The target is the DinB-like domain-containing protein from Gemmatimonadota, which may be shown here as a single domain: MDARIAPLLDILKLNTRLFLNCLDGVDDETAQRRPGDSINNMTFIALHLVDARCYLARYVGLDHENPYKHLEDVTSIDEMEEFPALAELRAAWSDVSERLVARFPALSDAVLGNESAQQFPVDDGTVLGGIAFLLEHEAFHIGQLALLRKHFGLGAMSYPG
The binder is an 80-residue minibinder, and its starting design was: MLSFAEILEEKFGFFGRKMVAAFRKILAELGLDSQSDEAMREFRRRVASGDPEAQARFRRYMEDDFPYSLYLLRRLAAEE
No binding measurement stands behind anything that follows; structures and effects alike are computed predictions.

The first mutant carried Phe14Glu + Tyr61Arg. On the target: probable impairment, and a large one, so the starting design remained the running best. Phe14 lies in the binder's second helix, where its ring had packed against His48, Asp51, Ala52 and Tyr55 of the target. Tyr61, in the binder's fourth helix, had rested on the target's Thr75 and Ser76. For the mutant, the model could not place either new side chain reliably, so there are no new contacts to read. A likely reason for the loss is that Glu14 brought a negative charge to a site that had held an aromatic ring and that includes the acidic Asp51. The two changes were made together, however, and the share owed to Arg61 is unknown.

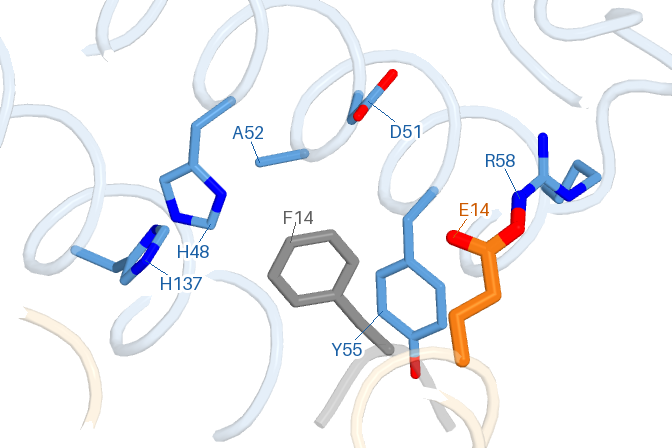
Close-up of Phe14Glu, with the old side chain in gray, the new one in orange and target residues in blue, among them His48, Asp51, Ala52 and Tyr55. Here and below, any dashes link polar atoms that lie close in one sampled model; the text follows the consensus of the predictions, so the two can differ.

The next mutant, also built on the starting design, combined Lys11Arg + Tyr61Gln. According to the prediction, it bound the target no differently from the running best, which was therefore kept. Lys11 sits in the binder's first helix, and its backbone was hydrogen-bonded to the backbone of the target's Gln119. Arg11 kept that bond and added a hydrogen bond to Gln119. At position 61, the tyrosine's packing on Thr75 and Ser76 gave way to a hydrogen bond between Gln61 and Thr75. The even result probably reflects an exchange of modest contacts for others of similar worth, since glutamine is polar enough to suit a threonine.

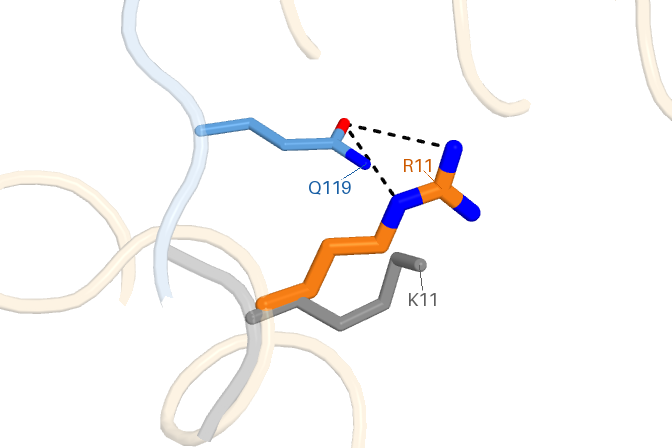
Close-up of Lys11Arg beside the target's Gln119.

Leu72Ser came next, alone. Introducing it was predicted to lower binding to the target by a wide margin, and the running best stood. Leu72, in the binder's fourth helix, had packed on Gln119, Phe120 and Pro121 of the target. Ser72 kept no lasting contact with the target at all. The damage also reached the binder's Asp65, which lost its hydrogen bonds to the target's His48 and His141. Serine is small and polar, so it probably could not replace the nonpolar surface that leucine had offered to Phe120 and Pro121.

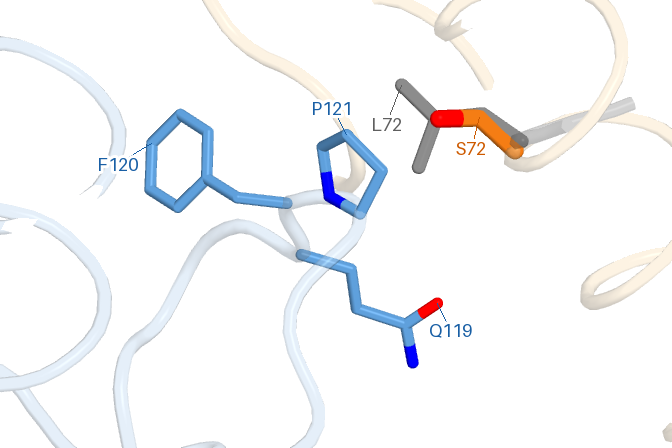
Close-up of Leu72Ser, with the target's Gln119, Phe120 and Pro121.

Lys11Arg was then tried by itself. On the target: probable wash, with the starting design still the running best. The backbone pairing with the target's Gln119 survived, and Arg11 again added a hydrogen bond to that residue. Lysine and arginine are both long and positively charged, which may be why the exchange mattered so little. This mutant also helps in reading the earlier pair: with Lys11Arg neutral alone and neutral beside Tyr61Gln, neither change appeared to be hiding a large effect of the other.

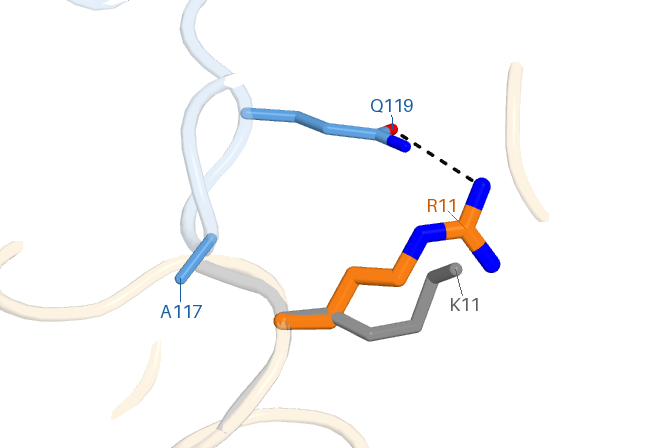
Close-up of Lys11Arg, with the target's Ala117 and Gln119.

The following mutant joined Lys11Arg + Ser69Met. According to the prediction, it bound the target better than the running best, by a plain margin, and it became the new running best. Arg11 kept its backbone bond to Gln119 and now packed on that residue as well. Position 69, in the fourth helix, had no lasting contact with the target as serine and had none as methionine. Elsewhere, the binder's Met62 began to pack on the target's Thr75. Because Lys11Arg alone had been neutral, the gain seems to depend on Met69, yet the contacts do not show how. An indirect effect within the binder is possible, but that is only an inference.

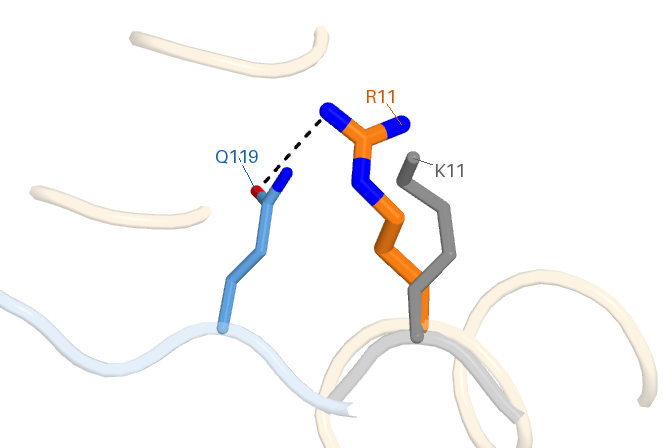
Close-up of Lys11Arg in the mutant that also carried Ser69Met, beside the target's Gln119.

From this new running best, which carried Arg11 and Met69, Met62Val was tried. Introducing it was predicted to leave binding to the target intact, and it was not carried forward. Met62, in the fourth helix, had packed on the target's Thr75; the shorter Val62 made only a slight contact there. Meanwhile the side chain of the binder's Lys18 picked up a hydrogen bond to the backbone of Val74 on the target. Valine is smaller but still nonpolar, and the contact it weakened was probably a minor one.

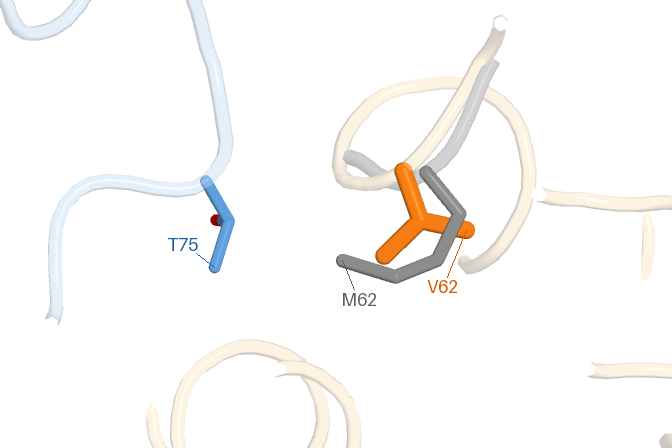
Close-up of Met62Val beside the target's Thr75.

Tyr61Gln was next, this time as a single change. On the target: probable wash, and the running best was unchanged. Tyr61 had packed on Thr75 of the target, and Gln61 made a hydrogen bond to the same residue instead. Lys18 again gained its hydrogen bond to the backbone of Val74. As in the earlier pair, a polar side chain seemed to serve about as well as an aromatic one next to the polar Thr75.

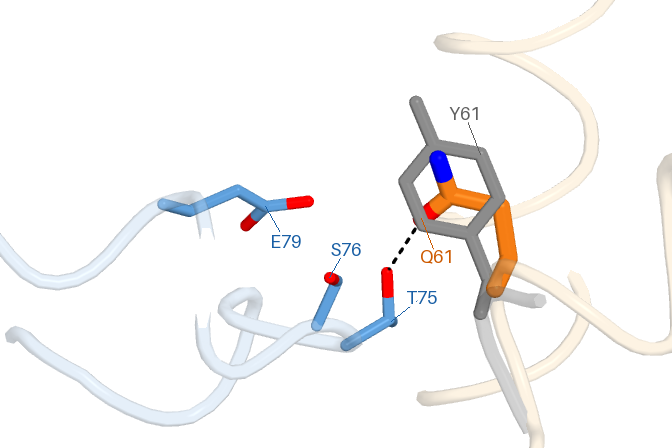
Close-up of Tyr61Gln, with the target's Thr75, Ser76 and Glu79.

A mutant with Phe12His + Asp64Lys followed. According to the prediction, it bound the target far worse than the running best, which was retained. Phe12, in the first helix, had packed on the target's Gln119. His12 still packed there, and its side chain added a hydrogen bond to the Gln119 backbone. Asp64, in the fourth helix, had packed on and hydrogen-bonded to the target's Gln144; Lys64 left that partner and lay against Phe44 and His48. Arg11 also lost its packing on Gln119, and Met62 its packing on Thr75. Reversing the charge at position 64 may have been harmful, given the partner lost there, but no mutant separated the two changes, so the blame cannot be divided.

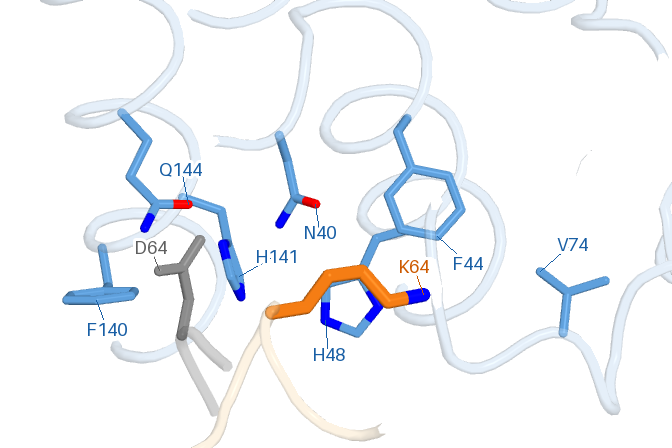
Close-up of Asp64Lys, with target residues including Asn40, Phe44, His48 and Gln144.

Lys18Leu was tested on the same running best. Introducing it was predicted to leave binding to the target intact, and the lysine stayed. Lys18, in the second helix, had formed a salt bridge with the target's Asp51 and a hydrogen bond to the backbone of Glu72. Leu18 made only light contact with His48, Glu72, Val74 and Thr75. The neighboring Arg17 of the binder, however, took up both the salt bridge with Asp51 and the hydrogen bond to the Glu72 backbone. In doing so it gave up a salt bridge with Asp73 and came close to the target's Arg58, which has the same charge. Asp64 also stopped packing on Gln144. Arg17 probably made up for the missing positive charge, which would explain the even outcome.

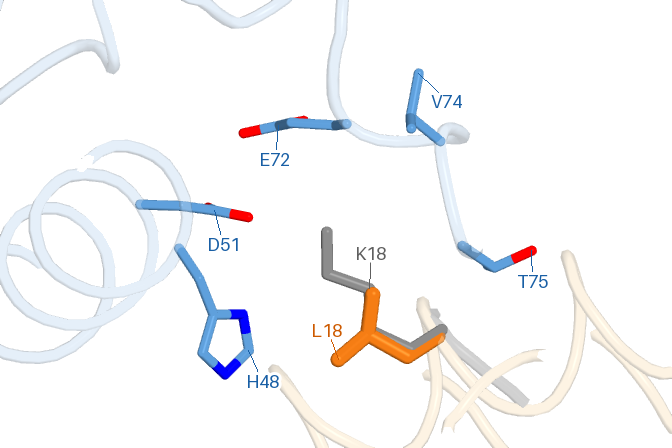
Close-up of Lys18Leu, with the target's His48, Asp51, Glu72, Val74 and Thr75.

Position 72 was then revisited with Leu72Trp. On the target: probable impairment, again a large one, and the running best held. Leu72 had been packing on the target's Phe120 and Pro121. Trp72 packed on both of them and on Gln119 too, while Arg17 lost its salt bridge with Asp73. The listed contacts therefore do not account for so large a loss. Tryptophan is much bulkier than leucine, and it may have fitted only at some cost to the surrounding interface.

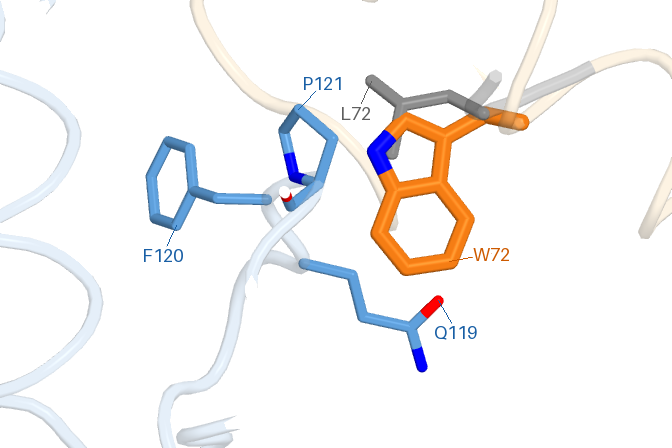
Close-up of Leu72Trp, with the target's Gln119, Phe120 and Pro121.

Next came Tyr68Ile. According to the prediction, this mutant bound the target better than the running best, by a plain margin, and it became the new running best. Tyr68, in the fourth helix, had packed on Pro121, Phe133 and His137 of the target and hydrogen-bonded to Glu136. Ile68 kept only the packing on Pro121 and Phe133. Asp64 lost its packing on Gln144, and Leu72 its packing on Pro121. A count of contacts would have suggested a loss, so they do not explain the gain. One possibility is that a smaller, wholly nonpolar side chain suits Pro121 and Phe133 better than a tyrosine with its polar hydroxyl.

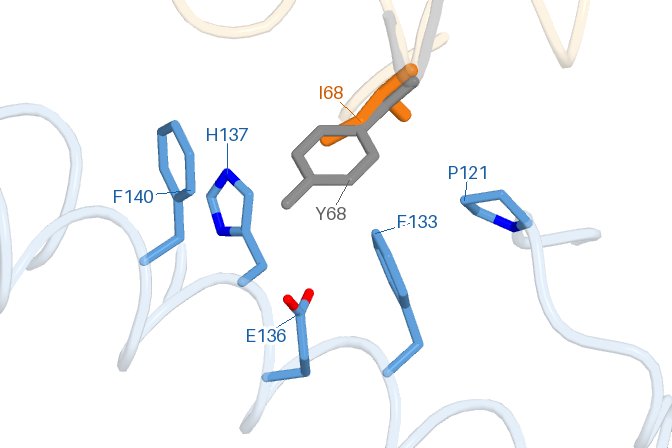
Close-up of Tyr68Ile, with target residues including Pro121, Phe133, Glu136 and His137.

On the running best that now held Arg11, Ile68 and Met69, Ala22Leu + Arg60His was tried. Introducing the pair was predicted to lower binding to the target, by a plain margin, and neither change was kept. Ala22, in the second helix, had packed on the target's Thr75, and Leu22 did the same. Arg60, in the fourth helix, had only grazed Ser76, and His60 only grazed Asp78. These contacts explain little. The larger Leu22 may have crowded a place that suited alanine, but the effect of His60 was never separated from it.

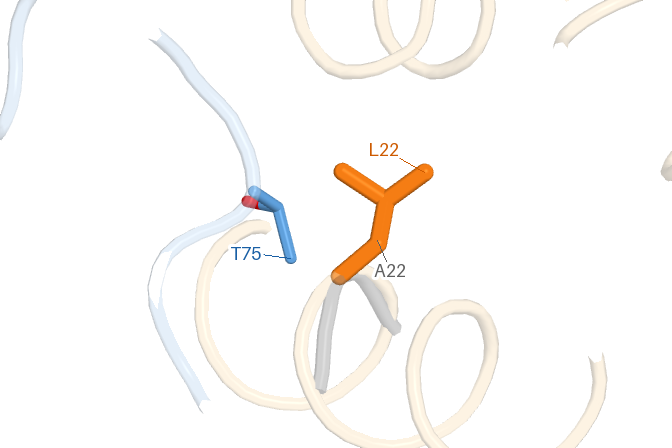
Close-up of Ala22Leu beside the target's Thr75.

Tyr61Gln + Met62Val came next as a pair. On the target: probable wash, so the running best was kept. Tyr61 had packed on Thr75 and Ser76. Gln61 hydrogen-bonded to Thr75 through its own backbone, and to Thr75 and Glu79 through its side chain. Val62 was left with a slight touch on Thr75, where Met62 had packed. Around them, Lys18 began to pack on Thr75, and Glu63 both packed on and hydrogen-bonded to Ser76. New polar contacts probably offset the lost packing.

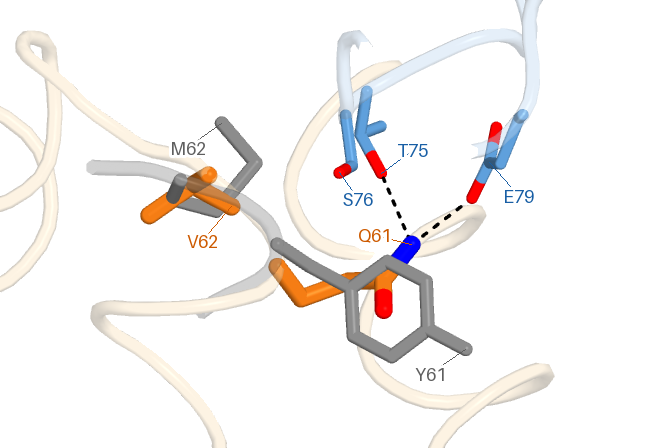
Close-up of Tyr61Gln + Met62Val, with the target's Thr75, Ser76 and Glu79.

Tyr61Gln was also tried alone on this running best. According to the prediction, the mutant bound the target no differently, and the tyrosine was retained. The packing on Thr75 and Ser76 was again replaced by a hydrogen bond to Thr75. Glu63 gained a hydrogen bond to Ser76, and Asp64 packed on Gln144. The polar edge of the target around Thr75 seems to accept either side chain.

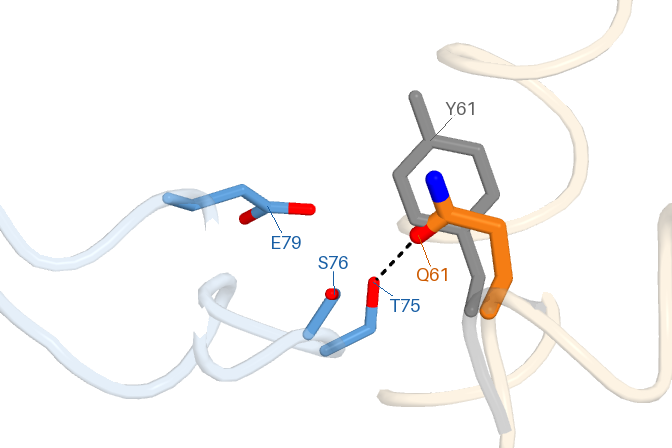
Close-up of Tyr61Gln in the background with Ile68, with the target's Thr75, Ser76 and Glu79.

Met62Val was likewise tried alone. Introducing it was predicted to leave binding to the target intact, and the methionine stayed. Val62 only brushed Thr75, but Lys18 now packed on that residue. Tyr61 lost its own packing there and formed a hydrogen bond to Thr75 through its backbone. Small shifts among neighbors probably covered for the shorter side chain.

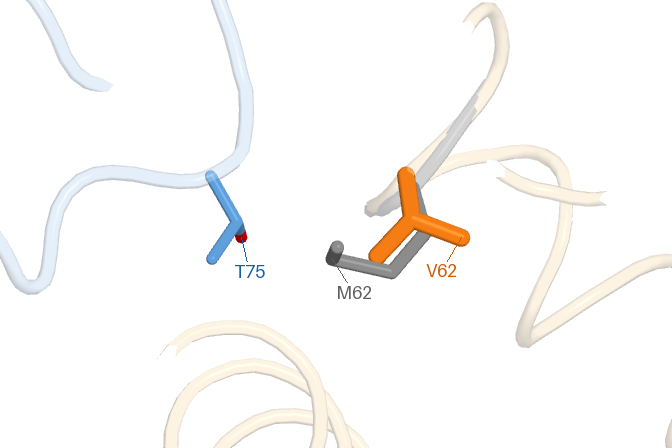
Close-up of Met62Val in the background with Ile68, beside the target's Thr75.

The overall best was thus the mutant carrying Lys11Arg + Tyr68Ile + Ser69Met, predicted to bind far better than the starting design: MLSFAEILEERFGFFGRKMVAAFRKILAELGLDSQSDEAMREFRRRVASGDPEAQARFRRYMEDDFPIMLYLLRRLAAEE

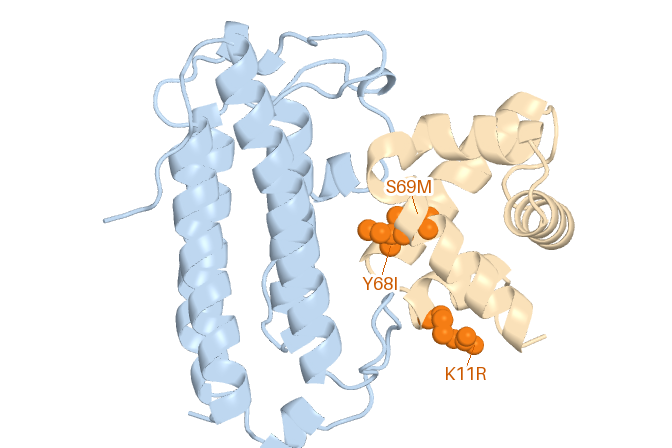
The whole final complex, with the target in pale blue, the binder in pale orange, and the side chains that differ from the start as orange spheres.

Taken together, the predictions favor a binder that presents a nonpolar face to this target and surrounds it with well-placed charges. Position 72 gave the clearest lesson: it wants leucine against Phe120, since small, polar serine and bulky tryptophan were both predicted to be far worse. Position 68 favors isoleucine over tyrosine against Pro121 and Phe133. Position 14 probably needs its phenylalanine among His48, Asp51, Ala52 and Tyr55, and an acidic residue there is best avoided, though glutamate was tried only alongside Tyr61Arg. Methionine at position 69 is favored over serine, but it was tested only with Arg11 and touches nothing on the target.

Other positions are more forgiving. Position 11 accepts lysine or arginine while its backbone pairs with Gln119. Position 61 accepts tyrosine or glutamine beside Thr75, and position 62 accepts methionine or valine. Leucine could replace Lys18, probably because Arg17 stood ready to meet the target's acidic residues.

Some contacts in the final model were never tested by a change: Phe15 on Phe120, Phe133 and His137; Lys25 with Glu79; and Asp65 with His48, His137 and His141. Their chemistry is sensible, and keeping them is the cautious choice. Caution also applies to Phe12His with Asp64Lys, and to Ala22Leu with Arg60His. Each pair was predicted to hurt, but which member did the harm remains open.